# Designing a minibinder for a Flavobacteriaceae arsenate reductase

The target is an arsenate reductase from Flavobacteriaceae, or possibly one domain of it.

Target sequence: MGVIATNDREIKFYYSSVTSIGKQALAYVQASDKKIMEVDIAKTKVTGTQWAELANHLDLPLHKLIDTQHPDFIAAYGKDPDIEDPHDWLKLLGNCPQAFQRPILVNGHTAIQITSPSDVAAFLDTES

Its site combines helical residues (G48, T49, A52, E53, N56, L62, H63, P86, H87, L90) with loop residues (K45, T47, D59, I83, E84, D85).

Starting binder, 86 residues: DDDDDELDALELKNNAKFRKILSEMYEAFKGTGYFSPEEEELLRLFRDSDDDDGASALNEEQFIALIRIFRPNYKVYREYKRRKRQ

Co-folded model of the target and the binder:
Amino acid sequence: MGVIATNDREIKFYYSSVTSIGKQALAYVQASDKKIMEVDIAKTKVTGTQWAELANHLDLPLHKLIDTQHPDFIAAYGKDPDIEDPHDWLKLLGNCPQAFQRPILVNGHTAIQITSPSDVAAFLDTES
Amino acid sequence: DDDDDELDALELKNNAKFRKILSEMYEAFKGTGYFSPEEEELLRLFRDSDDDDGASALNEEQFIALIRIFRPNYKVYREYKRRKRQ
Repeated sequence: MGVIATNDREIKFYYSSVTSIGKQALAYVQASDKKIMEVDIAKTKVTGTQWAELANHLDLPLHKLIDTQHPDFIAAYGKDPDIEDPHDWLKLLGNCPQAFQRPILVNGHTAIQITSPSDVAAFLDTES
Repeated sequence: DDDDDELDALELKNNAKFRKILSEMYEAFKGTGYFSPEEEELLRLFRDSDDDDGASALNEEQFIALIRIFRPNYKVYREYKRRKRQ
């Protein structure tokens, strides 16, 4: 696939630099020869439209993009927080980027949430 | 989620449903920080364009940008609207 010519399809990697899995997954991303746009959601504002796009690629609602069962999230917001409004969800993530415990790799066709750093390599290997 | 494909990007012709939904989306989220300032301005301009003359309000690049706002946000907005009416 693309053996003679470089495929310029942009791959985007969304992660949080304040999480262990984000930093570990980033190491896999940076070791890759593929051109990958890195987005640290702890340092870069990601708009609601961009988050909605990611959710659509994953076929998930917005609230499934954060780990509401993570101890750091529960410490900040309690159990079962009410995040009904998309604005409230976005504000919560901006105030607590450690809640972004599942980095996202996406291309023009598919996306995955990373639950183990090695998932990065698996995703990049299946890019055809 | 697939039922909403009826408002596909290929339906770029003037579409009253498309305009109504974008206007409602803008009113729901303006001033909340959900949209970027550029997105809010484009949505506002489109809402304020008085629509039999869509071409006079927005050029092709602006209309494509509106589609890029609409498509990702439609599901989010529909769910938001459902929850707010309960």

The binder meets this site through F29 in helix 1, T32 and Y34 in a loop, E39 in helix 2, and P72, N73, V76, Y80 and K84 in helix 3. All structures and binding outcomes here are computed predictions, not measurements. Each design edits the reference, meaning the best binder so far, and is compared with it.

## Design 1

Which way does predicted affinity shift with E to T at position 39, R to H at position 68 and N to Y at position 73?

Result: Sharply downward, with no reliable pose. In the reference, the binder's E39 and N73 both hydrogen-bond to target T49, which R68 only grazes. Replacing both polar partners may explain the loss, but no edit is isolated.

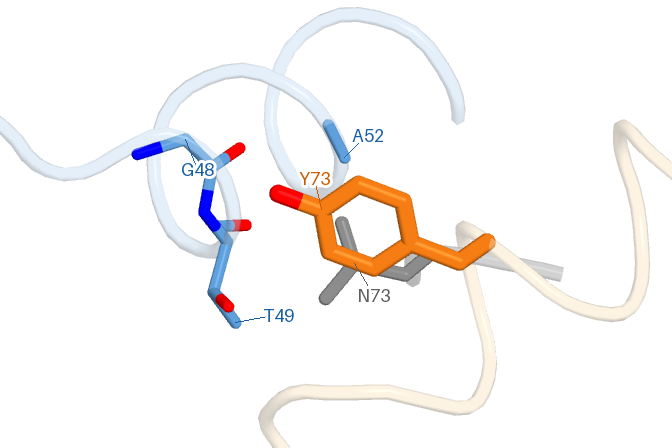
N to Y at position 73, overlaid on the reference pose near target G48, T49 and A52, with the old side chain gray, the new one orange and target residues blue. Dashes in these pictures mark polar contacts in a single prediction; the discussion ignores those that don't recur across predictions.

## Design 2

Is V to E at position 76 likely to gain or lose affinity?

Result: Likely to lose it. The binder's V76 rests against target A52, L62 and P86. Glutamate keeps L62 and hydrogen-bonds to its backbone but leaves the other two. A charge probably suits this nonpolar patch poorly.

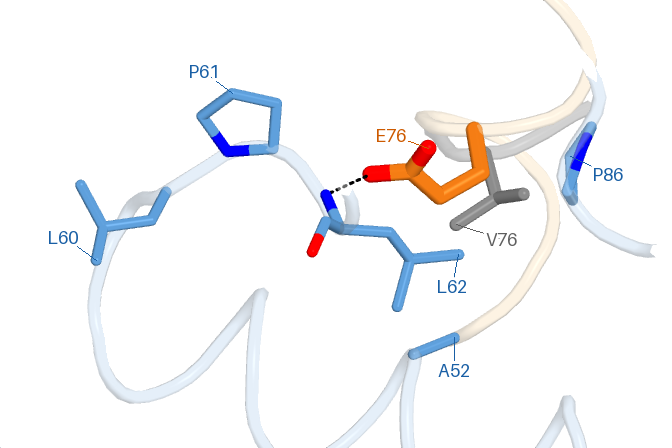
V to E at position 76, with target A52, L62 and P86.

## Design 3

Is P to L at position 72 a predicted gain or loss for binding?

Result: Seemingly a gain, and this becomes the reference. Like proline, leucine touches target T49 and E53 and makes a backbone hydrogen bond to N56, though it gives up A52. Elsewhere, binder R68 gains a salt bridge with target E53, and binder R83 a hydrogen bond to target H63. Removing the rigid proline may let helix 3 settle more favorably.

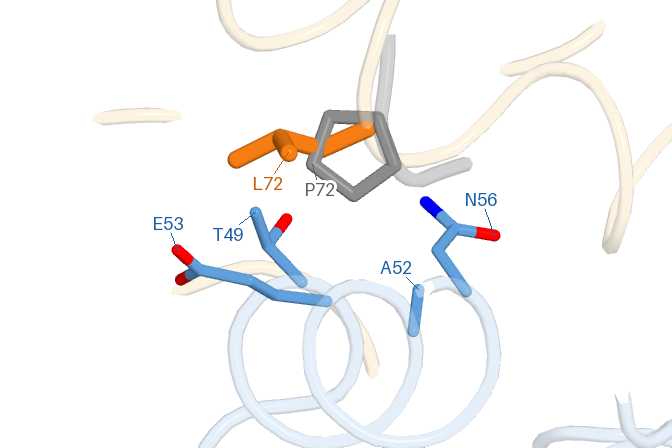
P to L at position 72, with target T49, A52, E53 and N56.

## Design 4

Where does predicted affinity move with F to Q at position 29, Y to I at position 34 and E to Q at position 39?

Result: Far downward, and the model cannot place the binder with confidence. The edits remove both aromatic rings from target P86, one of which, binder Y34, also covers target G48 and L90. They also neutralize a partner of target T49. Any of these could contribute.

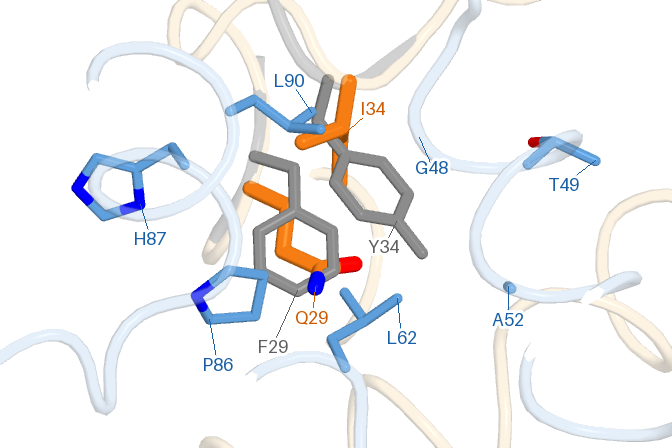
F to Q at position 29 and Y to I at position 34, overlaid on the reference pose near target G48, P86 and L90.

## Design 5

Should E to V at position 39, R to K at position 83 and K to F at position 84 raise or lower affinity?

Result: A large loss is likely, with no dependable pose. Valine cannot make the side-chain hydrogen bond to target T49, phenylalanine cannot form the salt bridge with target D85, and lysine may miss target H63. Their separate effects are unknown.

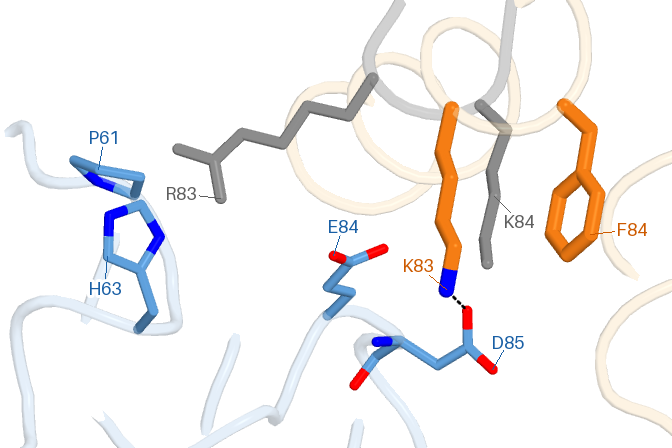
R to K at position 83 and K to F at position 84, with target H63, E84 and D85.

## Design 6

Does Y to Q at position 34 look like a gain or a loss for modelled binding?

Result: Seemingly a loss. Glutamine keeps the backbone pairing with target G48 and adds one with T49, but no longer reaches P86 or L90. Binder L72 and K75 also lose their bonds to target N56 and D59. New backbone bonds apparently cannot replace the ring's packing.

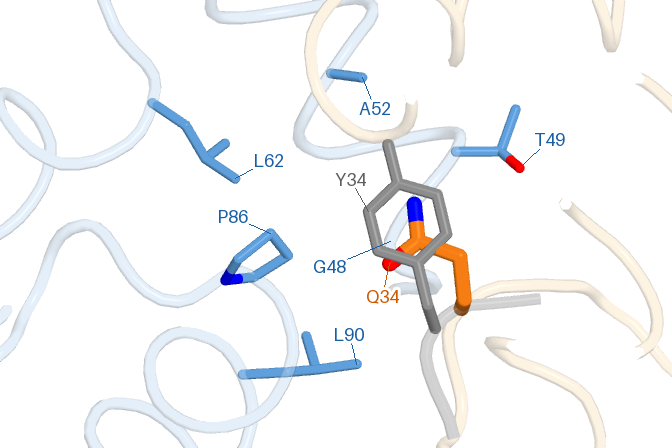
Y to Q at position 34, with target G48, T49, P86 and L90.

## Design 7

In which direction does Y to L at position 34 shift affinity?

Result: Downward; affinity likely drops steeply, and no convincing pose emerges. Tyrosine offers a flat ring to target G48, P86 and L90, plus a hydrogen-bonding hydroxyl. Branched leucine has neither, which suggests that nonpolar bulk alone is insufficient.

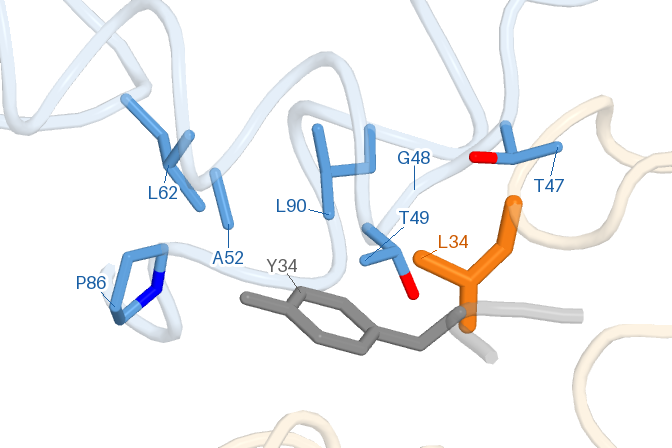
Y to L at position 34, with target G48, P86 and L90.

## Design 8

Is affinity likely to rise or fall with Y to L at position 34, K to L at position 75 and K to R at position 84?

Result: Likely to fall a long way, with the pose uncertain. Leucine at 75 cannot keep the salt bridge to target D59, while arginine preserves the charge facing target D85. The edit at 34 is costly enough alone, so little is learned about the others.

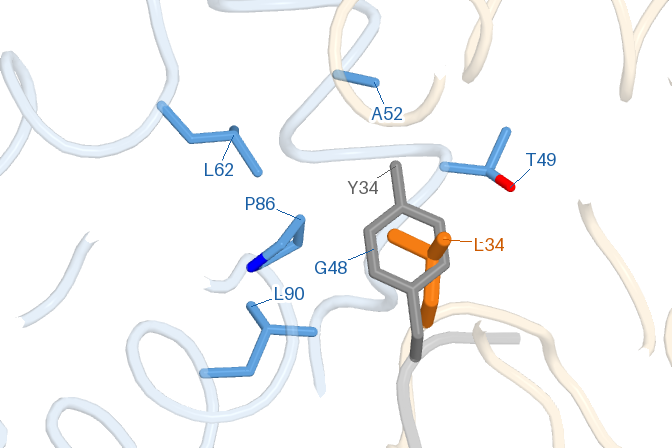
Y to L at position 34, overlaid on the reference pose near target G48, P86 and L90.

## Design 9

Do Y to D at position 34, E to Q at position 39 and R to Y at position 68 help or hurt predicted binding?

Result: Seemingly a heavy loss, without a trustworthy pose. A short acid replaces the ring beside target P86 and L90, a partner of target T49 loses its charge, and no salt bridge to target E53 is possible from position 68. All are plausible causes.

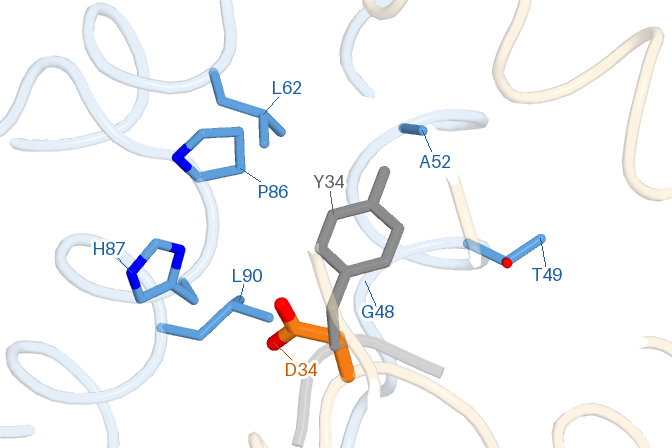
Y to D at position 34, overlaid on the reference pose near target G48, P86 and L90.

## Design 10

Which way does Y to F at position 34 move affinity?

Result: Downward; affinity likely drops. Phenylalanine retains the backbone pairing with target G48 and touches L90, but trades P86 for H87 and loses the side-chain hydrogen bond to G48. Binder R83 also releases target H63. The hydroxyl may help seat the ring.

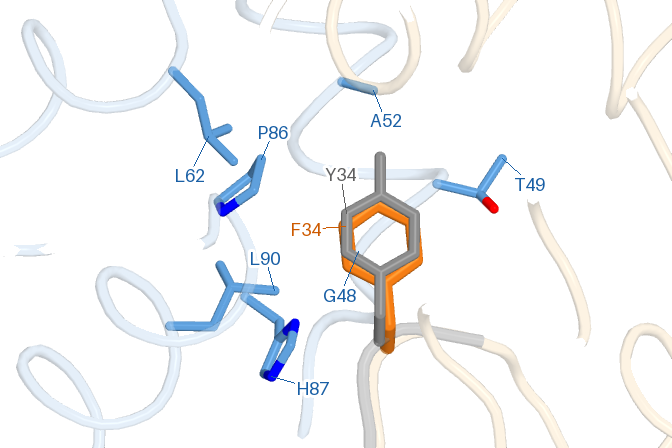
Y to F at position 34, with target G48, P86, H87 and L90.

## Design 11

Is N to G at position 73 likely to gain or lose affinity?

Result: Likely to lose a great deal, and the binder finds no secure placement. Its N73 both hydrogen-bonds to target T49 and lies against it. Glycine removes that side chain and may also loosen helix 3.

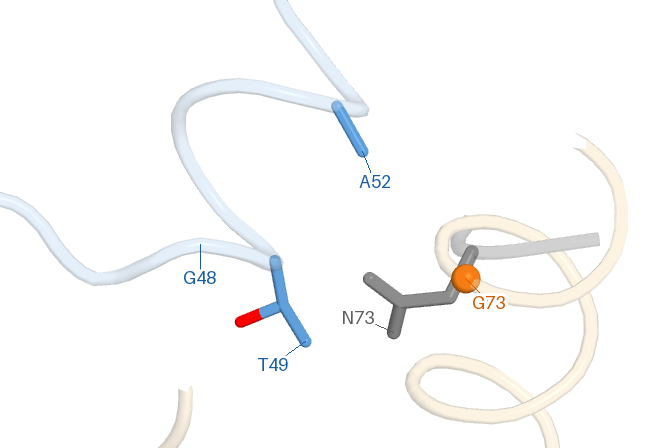
N to G at position 73, with target G48, T49 and A52.

## Design 12

Are S to T at position 36, E to T at position 39 and N to Y at position 73 a modelled gain or loss?

Result: Seemingly a large loss, with no reliable pose. Binder S36 only brushes target T47. The other edits replace both hydrogen-bond partners of target T49, as in design 1, which makes that pair the likelier cause.

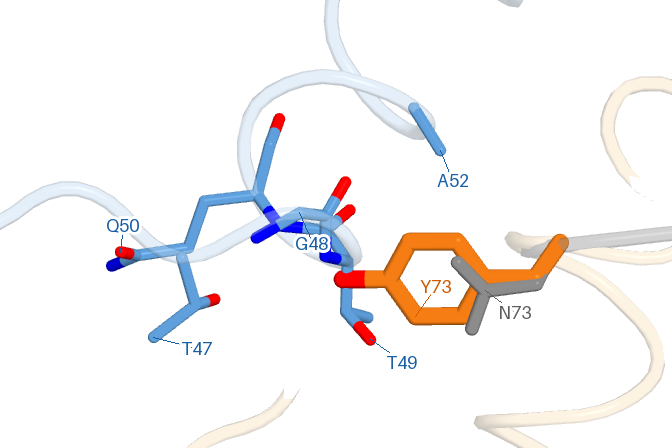
N to Y at position 73, overlaid on the reference pose near target T47, T49 and A52.

## Design 13

In which direction does Y to F at position 80 shift affinity?

Result: Neither; affinity is likely about unchanged, and the reference keeps tyrosine. Both rings lie against target D85 and P86, so the hydroxyl appears dispensable here.

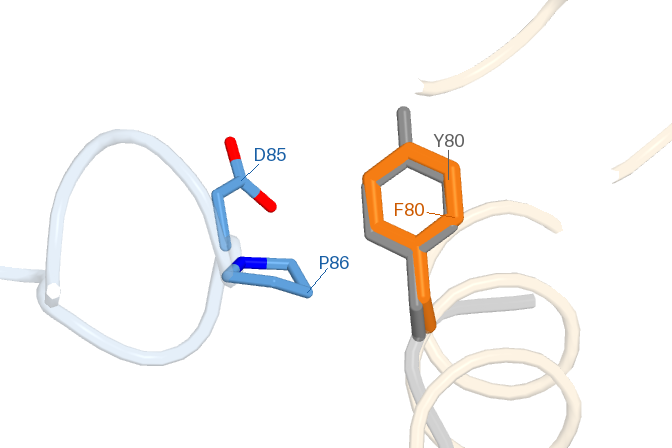
Y to F at position 80, with target D85 and P86.

## Design 14

Is affinity likely to rise or fall with F to W at position 29, F to L at position 46 and I to V at position 69?

Result: Likely to rise, and all three edits enter the reference. Tryptophan keeps the contact with target P86 and adds a hydrogen bond to D85, while binder K84 loses its salt bridge there. Positions 46 and 69 make no lasting target contact but could alter the binder's own packing, so the gain belongs to the set.

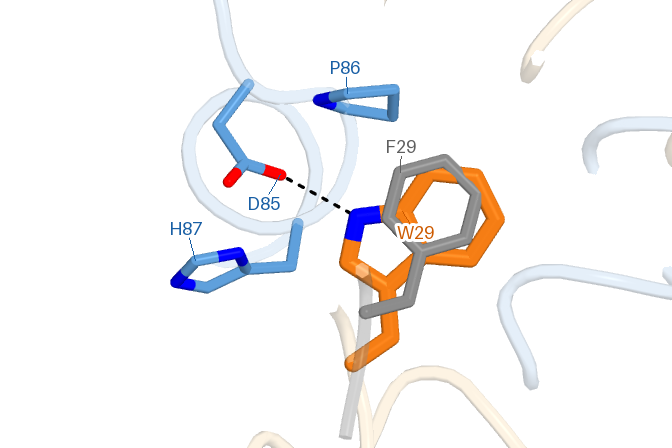
F to W at position 29, with target D85, P86 and H87.

## Design 15

Do K to R at position 17, Y to L at position 34 and K to H at position 84 help or hurt predicted binding?

Result: Seemingly a major loss, with the pose unresolved. Binder K17 has no steady target contact, and K84 only skims target E84. Losing the tyrosine that covers target G48, P86, H87 and L90 is the probable cause.

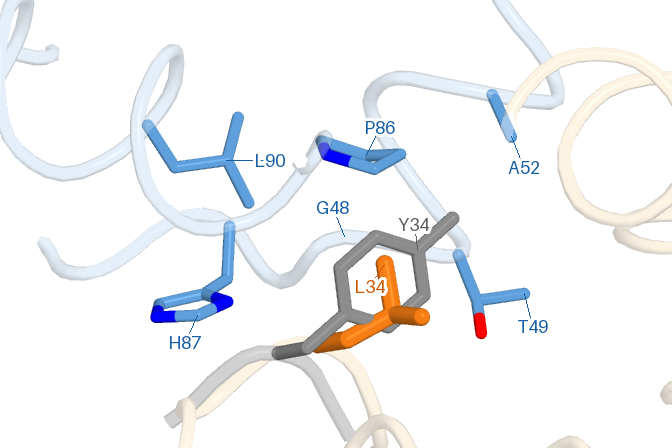
Y to L at position 34, overlaid on the reference pose near target G48, P86, H87 and L90.

## Design 16

Which way does L to A at position 72 move affinity?

Result: Neither way; affinity likely holds, and leucine stays. Alanine leaves target T49 but keeps the E53 contact and the backbone bond to N56. The gain in design 3 may therefore owe more to removing proline than to adding bulk.

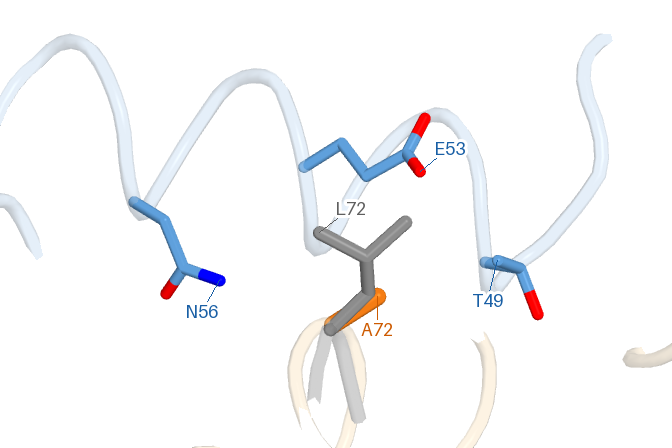
L to A at position 72, with target T49, E53 and N56.

## Design 17

Should W to I at position 29, E to T at position 39 and V to L at position 76 raise or lower affinity?

Result: A steep loss is likely, and no pose is convincing. Isoleucine lacks tryptophan's hydrogen-bond donor for target D85, threonine may fall short of target T49, and leucine may crowd target A52, L62 and P86. These effects cannot be separated.

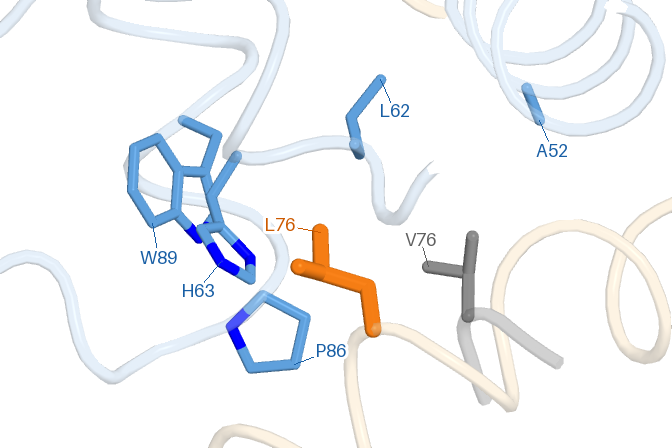
V to L at position 76, with target A52, L62 and P86.

## Design 18

On the present reference, is Y to L at position 34 a predicted gain or loss?

Result: Seemingly a large loss, with no dependable pose. As in design 7, leucine apparently cannot replace the ring beside target G48, P86 and L90, even with W29 in the binder.

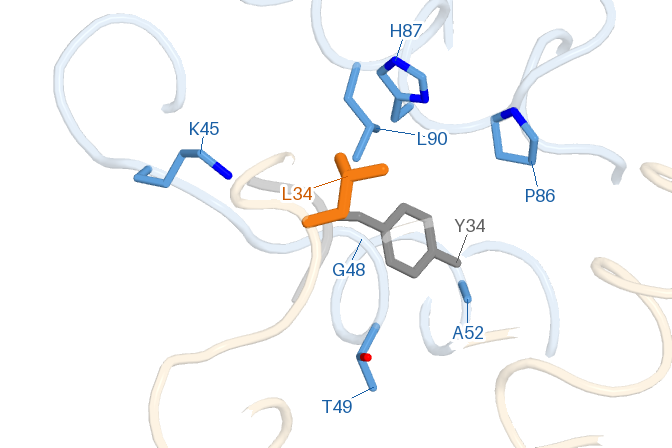
Y to L at position 34, overlaid on the reference pose near target G48, P86, H87 and L90.

## Design 19

Where does affinity move with W to F at position 29, S to V at position 36 and K to R at position 84?

Result: Downward; affinity likely drops sharply. Phenylalanine touches target H87 instead of D85 and P86. Valine meets target T47 and arginine forms a salt bridge with D85, but binder G33 and R83 lose hydrogen bonds to target K45 and I83. Since an earlier reference tolerates F29, the contacts do not fully explain so large a loss.

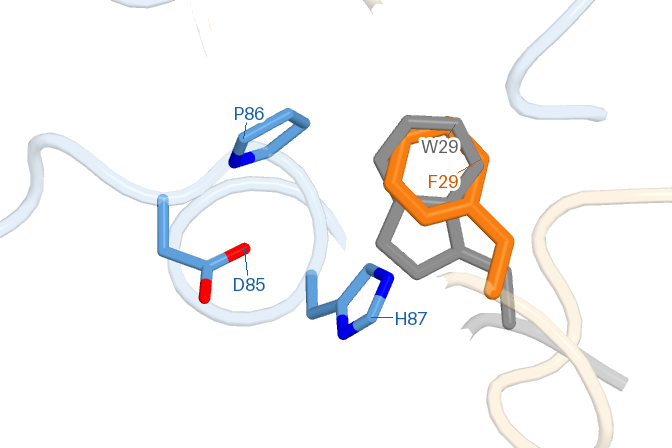
W to F at position 29, with target D85, P86 and H87.

## What this target wants

The best binder is design 14, with a confidently modelled interface and better predicted binding than the start. It carries F to W at position 29, F to L at position 46, I to V at position 69 and P to L at position 72.

Final sequence: DDDDDELDALELKNNAKFRKILSEMYEAWKGTGYFSPEEEELLRLLRDSDDDDGASALNEEQFIALIRVFRLNYKVYREYKRRKRQ

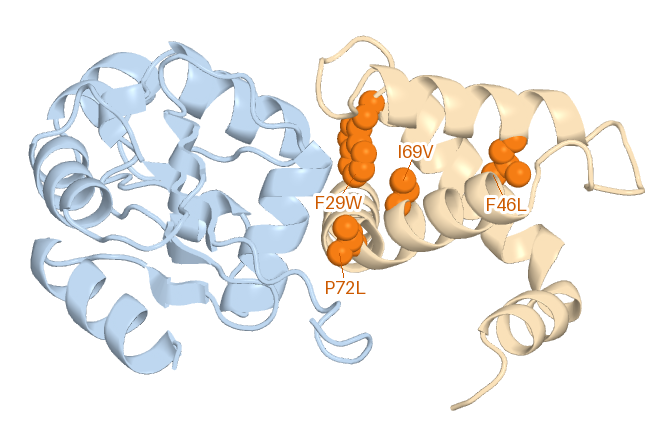
The final complex, with the target pale blue, the binder pale orange and side chains that differ from the start as orange spheres.

The predictions favor surrounding target P86 with aromatic and nonpolar side chains. Binder position 34 prefers tyrosine, which also covers target G48, H87 and L90. Position 76 suits valine, and position 80 accepts tyrosine or phenylalanine. Tryptophan at 29 adds a hydrogen bond to target D85, though its benefit is never isolated.

They also favor keeping binder N73 and E39 as polar partners for target T49, with the evidence for E39 coming only from combined edits. Position 72 does better with leucine than proline, and alanine serves about as well. Binder R68 and K75 pair with target E53 and D59, but neither is tested alone.

The edits to avoid, by these predictions, are replacing tyrosine at 34, especially with leucine, putting glutamate at 76 or glycine at 73, and exchanging both partners of target T49 at once.